# Fitting a nanobody to a mycobacterial STAS domain

The starting design is a 112-residue nanobody that sits against a largely helical surface of a STAS domain-containing protein from Mycobacterium.

Target: MLVVTADGELDAANALSLGKHVEGELESVSRLIVDLRGLEFFGIQGFSILHRINVMCSRHSVNWVVLAGTEVDRVLRVCDPDGGLPVANSMEAAVATVTRPPRSHLRLVTSR

Starting nanobody: EVQLVESGGGLVQAGGSLRLSCVASGITNGDLGLAWYRQPPGNERDWVATIHRSLTEYADSVKGRFTVSRDNAKNTLYLQMNSLEPEDTATYYCWDLFDFIWGQGTLVTVSS

Here is the predicted structure of the unmutated complex.
């Protein structure tokens, strides 16, 4: 199981880098949690990357979920009203969604 | 396969206006999420603006001067550029948020 955490801002400048990092890992994992609860900013380019991750996970048969915070929830209400992306509101729910075993963590630190 | 064709570039004096178009064909989902990027001579490609559903986002350098819009009936994205400055000189690219496809670019030159 892979956990990717992003804090700060996820914008056009760094969203593609997150997508490329995740894509590089998907051949070696079957479960992915993208923890975005620490984001202070999340925009349409961040949503575009989550949509891309959803396609890549489907293609590689990876069970995945996004852990959404306030910023991500705001954007998803407009951009994903039908709930096409898998979303969880707590780490416990996220783990249940993608099933166990023990997690490993990759952290993408974004700057302002 | 999605294809993007930009047009409307040219030479314009500083303070002038120009409207770019990006025609999308081969769209496979019902939503058209598109962005404008630009590449100044000798530099990296920089994000300019994004539109998806009811959300629009702009780079700080163009806020108040550029407006992104779209005509869903024509699958066309527009970039209205006002108060152009020599620093806006670049090749402008259209980008598909969901298929990660680039157009060929259209050159905008702003003379001082």
């Amino acid at each position: 199981m892979l956990v990717v955490t992003a804090d700060g801002e996820l914008d056009a400048a760094n969203a593609l880098s997150l997508g490329k990092h995740v894509e590089g890992e998907l051949e070696s994992v079957s479960r992915l949690i993208v923890d975005l609860r620490g984001l202070e900013f999340f925009g349409i380019q961040g949503f575009s990357i989550l949509h891309r991750i959803n396609v890549m996970c489907s293609r590689h048969s990876v069970n995945w979920v996004v852990l959404a915070g306030t910023e991500v929830d705001r954007v998803l209400r407009v951009c994903d009203p039908d709930g096409g992306l898998p979303v969880a509101n707590s780490m416990e729910a996220a783990v249940a969604t993608v099933t166990r075993p023990p997690r490993s963590h990759l952290r993408l630190v974004t700057s302002r | 396969e999605v294809q993007l064709v930009e047009s409307g570039g040219g030479l314009v004096q500083a303070g002038g206006s120009l409207r770019l178009s990006c025609v999308a064909s081969g769209i496979t989902n019902g939503d058209l999420g598109l962005a404008w990027y630009r590449q100044p001579p000798g530099n990296e490609r920089d994000w300019v603006a994004t539109i998806h559903r009811s959300l629009t986002e702009y780079a700080d350098s163009v806020k108040g001067r550029f407006t992104v819009s779209r005509d869903n009936a024509k699958n066309t994205l527009y970039l209205q550029m006002n108060s152009l400055e020599p620093e806006d000189t670049a090749t402008y690219y259209c980008w598909d948020l969901f298929d990660f496809i680039w157009g060929q670019g259209t050159l905008v030159t702003v003379s001082s």

With each chain numbered sequentially, the binder's CDR2 covers the target's G43, I44, F47, V78, C79 and P81, while CDR3 meets its L16, F47, S48, I49, H51 and R52. Framework residue Y37 hydrogen-bonds to the target's Q45, and W47 rests on its A12.

All structures and binding effects here are computed predictions, not measurements. Each candidate is made from, and compared with, the parent, meaning the best design so far. Replacements are always in the binder.

## 1. F100N

In CDR3, F100 lies against the target's L16, I49 and R52. How does F100N stack up against the parent on predicted binding?

Behind it. No reliable pose emerges. A small polar amide probably cannot replace a ring on this partly hydrophobic patch.

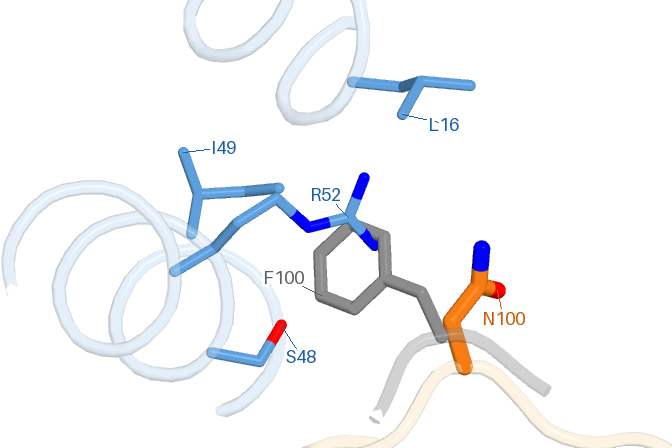
F100N near the target's L16, I49 and R52, with the old side chain gray, the new one orange and target residues blue. Throughout, dashed lines are the polar contacts of just the one model drawn; only those that persist from model to model count as bonds in the text.

## 2. T50S

T50, in CDR2, touches the target's I44 and hydrogen-bonds to its Q45. Would T50S be predicted to bind less well?

No, better, and it becomes the parent. Serine keeps both interactions with one methyl group fewer, so the contacts leave the gain unexplained.

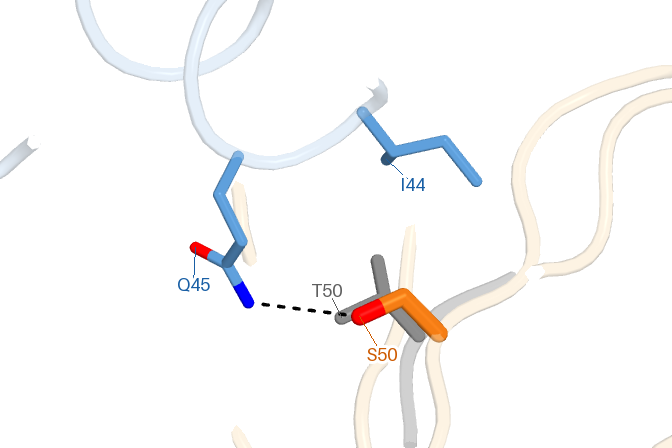
T50S beside the target's I44 and Q45.

## 3. F100N with S50 in place

F100 still touches the target's L16, I49 and R52. Is there any predicted benefit from F100N on this parent?

None. It is a liability. Asparagine reaches only R52, and the binder's L97 loses its backbone hydrogen bond to the target's S48. Uncovering L16 and I49 is the likely cost.

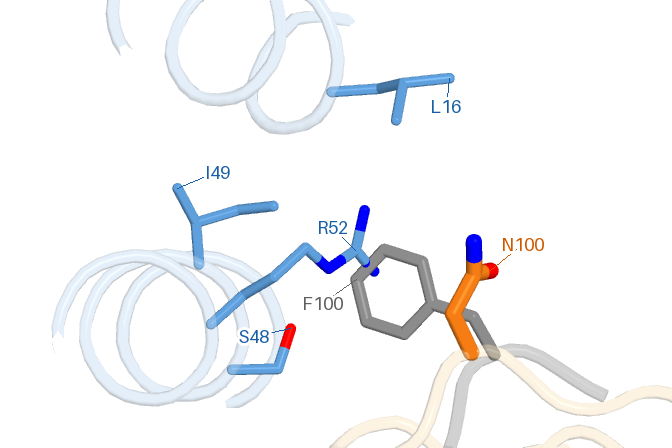
F100N among the target's L16, S48, I49 and R52.

## 4. L55F and T56V

In CDR2, L55 contacts the target's I44 and V78, while T56 grazes I44. Would binding be better or worse after L55F and T56V?

Worse, the prediction says. V56 remains peripheral. F55 adds the target's G43, V75 and C79, but the binder's R53 loses V78. The ring may crowd its neighbor, though neither replacement is tested alone.

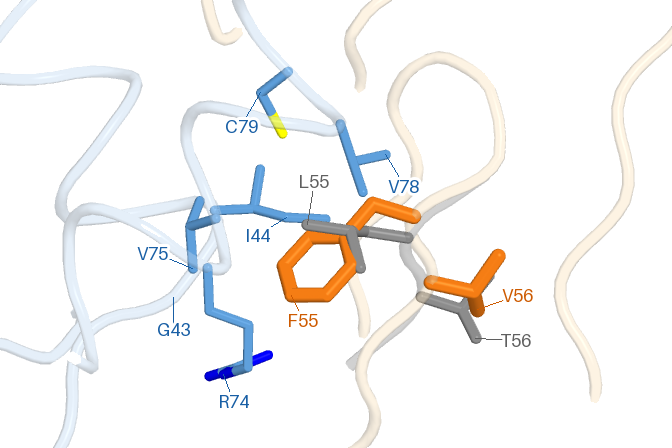
L55F and T56V near the target's I44, V75, V78 and C79.

## 5. L55V and F98S

L55 touches the target's I44 and V78, and CDR3's F98 touches its F47 and H51. How does L55V with F98S compare on expected binding?

Far behind, with no dependable pose. Both side chains shrink, plausibly removing hydrophobic contact from two loops at once.

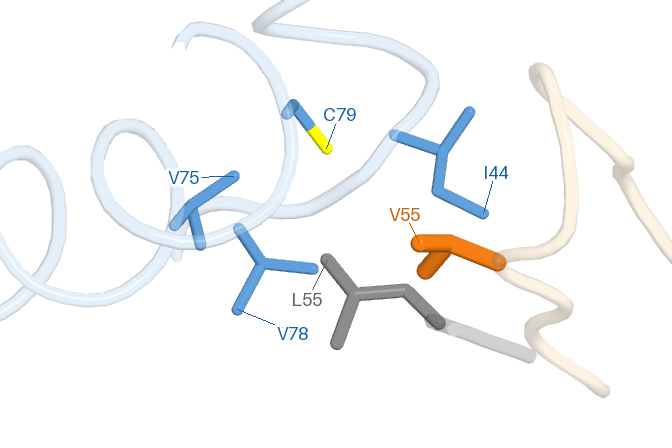
L55V near the target's I44, V75, V78 and C79.

## 6. R53Y

CDR2's R53 lies along the target's V78, C79 and P81. Would R53Y be expected to bind less well?

Yes. Tyrosine meets the same three residues, but the binder's L55 loses V78. A rigid ring may fit this edge less easily than flexible arginine.

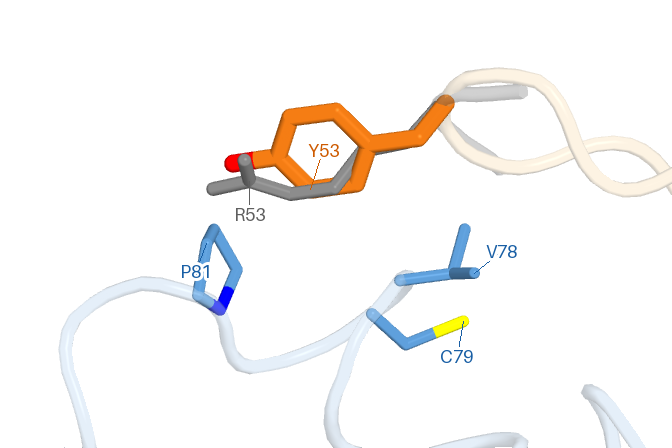
R53Y beside the target's V78, C79 and P81.

## 7. A35V, H52K, S54N and L97M

A35 and S54 only brush the target's Q45 and V78, respectively. H52 contacts its F47 and C79, and L97 touches S48 and bonds to it through the backbone. Do A35V, H52K, S54N and L97M offer any predicted benefit?

None. They are a large liability, leaving no credible pose. Charged lysine may suit F47 and C79 poorly, but four replacements obscure the cause.

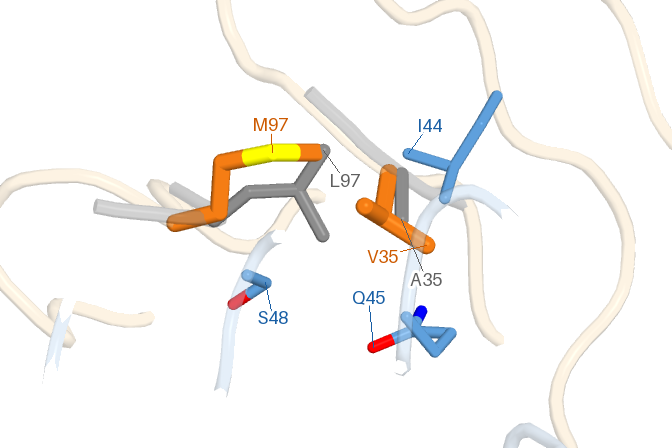
L97M and A35V, overlaid on the parent's pose, near the target's I44, Q45 and S48.

## 8. N29D and W95F

In this parent, neither N29 in CDR1 nor W95 in CDR3 touches the target steadily. Is predicted binding better or worse after N29D and W95F?

Better, and both are carried forward. Neither new residue makes steady contact. The binder's F98 gains the target's S48, while L55 loses V78 and L97 loses its hydrogen bond to S48. These shifts do not clearly explain the improvement.

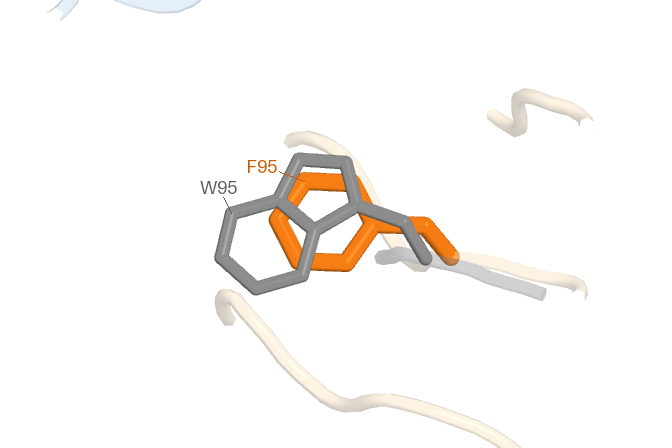
W95F, with no target residue close enough to draw.

## 9. G33A

CDR1's G33 has no lasting target contact. Where does G33A stand against the parent on predicted binding?

Ahead, so it is kept. Alanine makes no steady contact either. It allows fewer backbone conformations than glycine and may steady the loop.

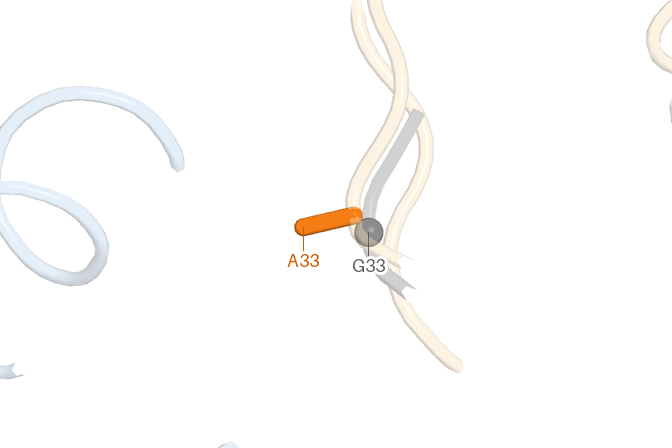
G33A, with no target residue near enough to show.

## 10. I51T, L97F, F98Y and F100Q

The binder's I51 skims the target's I44, and L97 skims I44, Q45 and S48. F98 contacts the target's F47, S48 and H51, and F100 its L16 and R52. Would I51T, L97F, F98Y and F100Q weaken predicted binding?

Yes, greatly, and the pose is uncertain. Losing the ring at 100 may contribute, as it seems to with asparagine, but this candidate cannot isolate it.

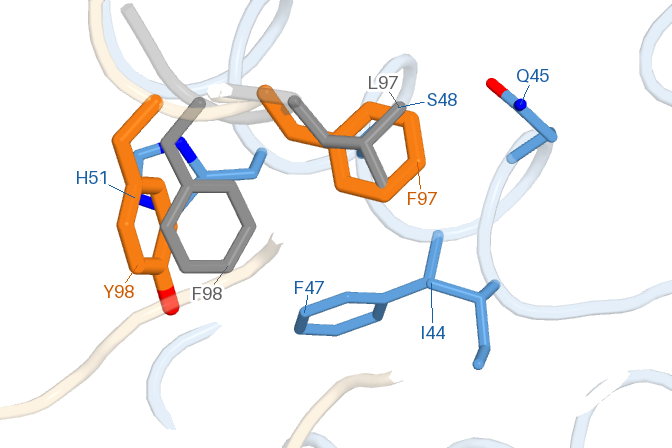
F98Y and L97F, overlaid on the parent's pose, near the target's Q45, F47, S48 and H51.

## 11. F98Y

F98 rests against the target's F47, S48 and H51. Any predicted benefit from F98Y alone?

None. It does harm. Tyrosine keeps F47 and H51 but loses S48, although the binder's S50 gains a hydrogen bond to the target's Q45 and F100 gains I49. The added hydroxyl may force the ring into a poorer position.

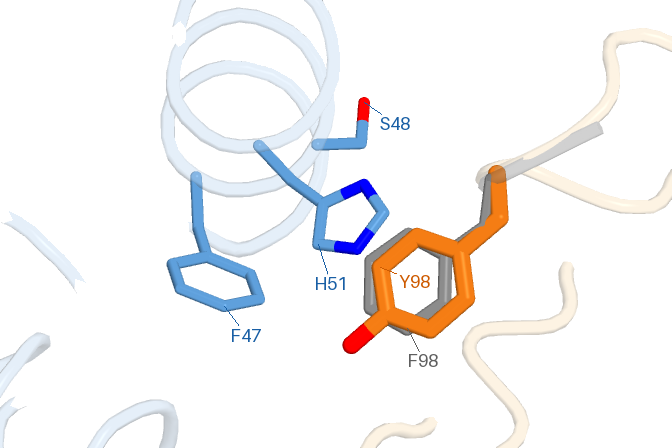
F98Y beside the target's F47, S48 and H51.

## 12. A33G and S50T

A33 has no steady target contact, and S50 touches the target's I44. Would binding be better or worse after restoring the starting residues with A33G and S50T?

Far worse, by prediction. Their contacts stay the same, and the binder's L55 even regains the target's V78. Contacts do not explain the drop, but it agrees with candidates 2 and 9.

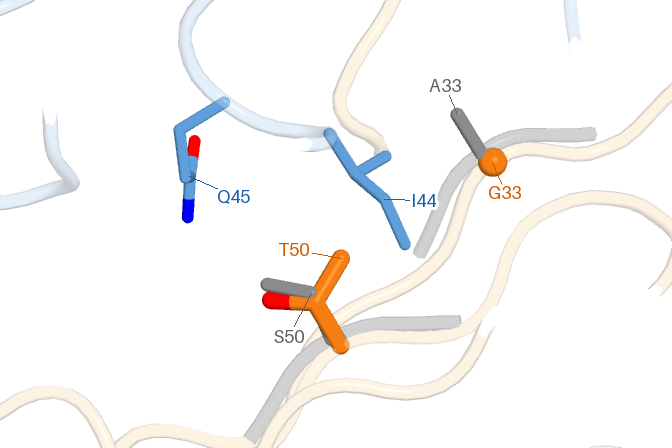
S50T and A33G, shown with the target's I44 and Q45.

## 13. F98K

F98 meets the target's F47, S48 and H51. How does F98K measure up on predicted binding?

Roughly level, and the parent stays. Lysine keeps F47 and H51 and adds a backbone hydrogen bond with H51. The binder's L97 regains contact and a hydrogen bond with the target's S48, and L55 regains V78, but F100 loses L16. Lysine's long carbon chain probably stands in for part of the ring.

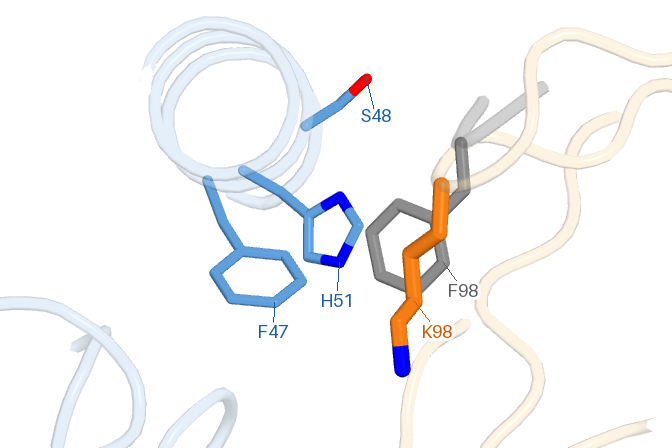
F98K beside the target's F47, S48 and H51.

## 14. L97Y and F98N

L97 lightly touches the target's I44, Q45 and S48, while F98 covers its F47, S48 and H51. Would L97Y with F98N be expected to bind less well?

Yes, much less, with no trustworthy pose. Asparagine may be too short at 98, tyrosine too bulky at 97, or both.

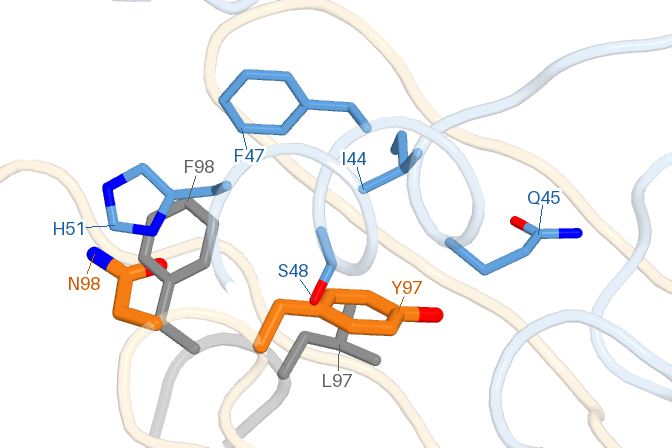
L97Y and F98N near the target's Q45, F47, S48 and H51.

## 15. I51H, L55V, E57F and L97W

The binder's I51 grazes the target's I44, and L55 rests on it. E57 contacts the target's G43 and I44 and hydrogen-bonds to I44's backbone. L97 brushes I44, Q45 and S48. Is any benefit expected from I51H, L55V, E57F and L97W?

None. Predicted binding falls sharply, and no convincing pose remains. Phenylalanine cannot supply glutamate's side-chain hydrogen bond, one possible cause among several changes around I44.

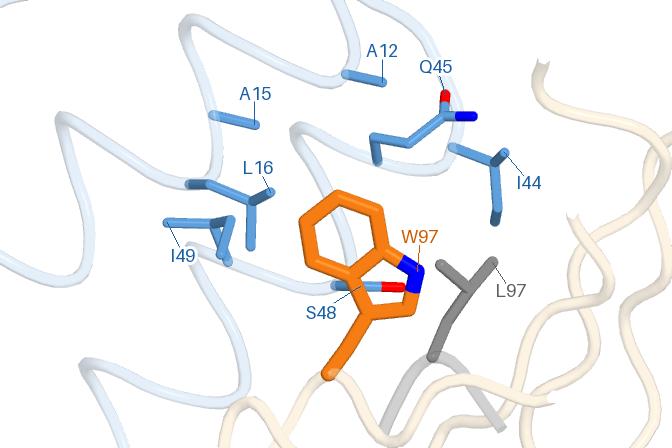
L97W near the target's L16, I44, Q45, S48 and I49.

## 16. F98S

F98 sits on the target's F47, S48 and H51. Is modelled binding better or worse after F98S alone?

Far worse, without a reliable pose. Serine presumably lacks the reach that phenylalanine, tyrosine and lysine have toward F47 and H51. This replacement alone could account for candidate 5.

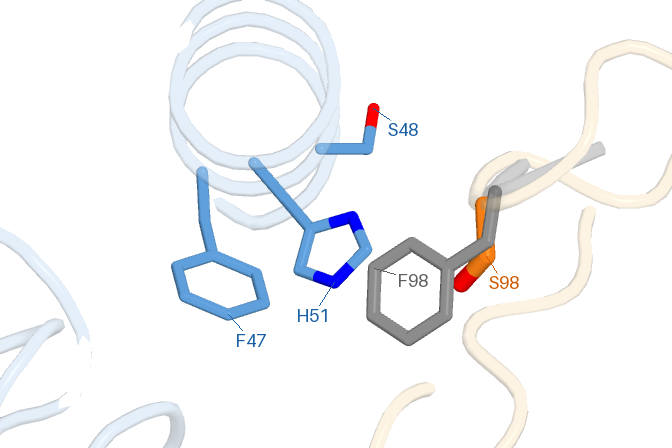
F98S near the target's F47, S48 and H51.

## 17. S50N, H52F, L55M and F100W

S50 and L55 touch the target's I44. The binder's H52 touches I44, F47 and C79, and F100 touches the target's L16 and R52. How do S50N, H52F, L55M and F100W together compare on predicted binding?

They come out ahead and are kept. N50 adds contact and a hydrogen bond with the target's Q45, F52 keeps histidine's partners, and M55 adds V75. W100 spreads across the target's L16, G19, K20, E23, I49 and R52. The binder's F98 gains a backbone hydrogen bond with R52, while R53 loses the target's P81. Broader coverage plausibly helps, but no single replacement can be credited.

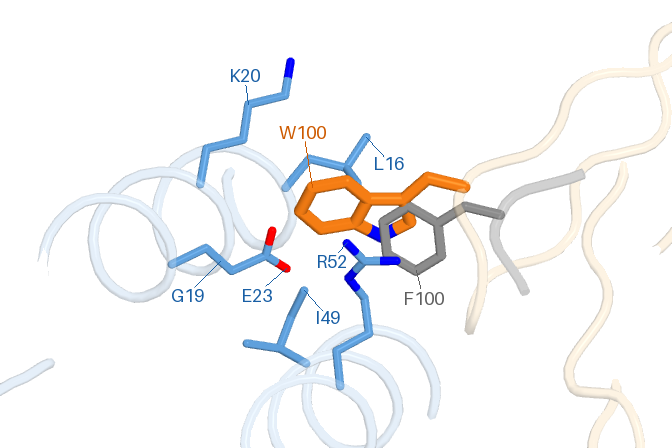
F100W among the target's L16, G19, K20, E23, I49 and R52.

## What this target wants

Candidate 17 is the best design overall, carrying N29D, G33A, T50N, H52F, L55M, W95F and F100W relative to the start. It is predicted to bind far better than the starting design, with moderate confidence in the interface.

Final nanobody: EVQLVESGGGLVQAGGSLRLSCVASGITDGDLALAWYRQPPGNERDWVANIFRSMTEYADSVKGRFTVSRDNAKNTLYLQMNSLEPEDTATYYCFDLFDWIWGQGTLVTVSS

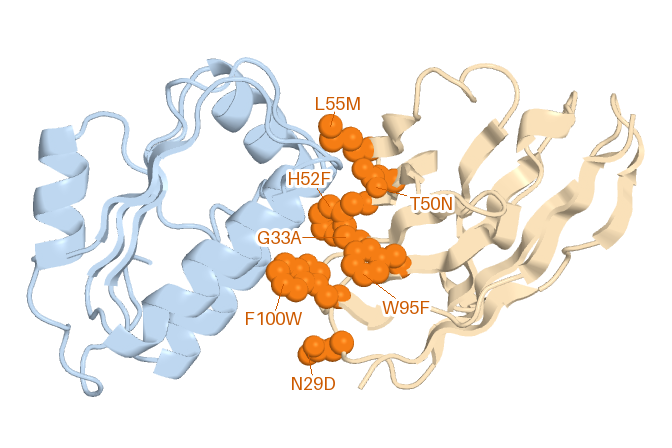
The final complex, with the target pale blue, the binder pale orange and side chains that differ from the start as orange spheres.

In CDR3, the predictions favor a large aromatic at 100, over the target's L16, I49 and R52. Position 98 needs reach toward the target's F47 and H51: phenylalanine serves, and lysine does about as well.

In CDR2, they favor serine over threonine at 50 and arginine over tyrosine at 53. The best design combines N50, bonded to the target's Q45, with hydrophobic F52 and M55 around its I44, though these three are never tested separately. It retains the hydrogen bonds from Y37 to the target's Q45 and from E57 to the backbone of I44. Outside the interface, alanine is favored over glycine at 33.

The predictions argue against short polar side chains at 98 or 100 and against tyrosine at 98. Valine at 55 and substitutes for L97 appear only in poorly performing combinations, so they warrant caution, though their individual effects are unknown.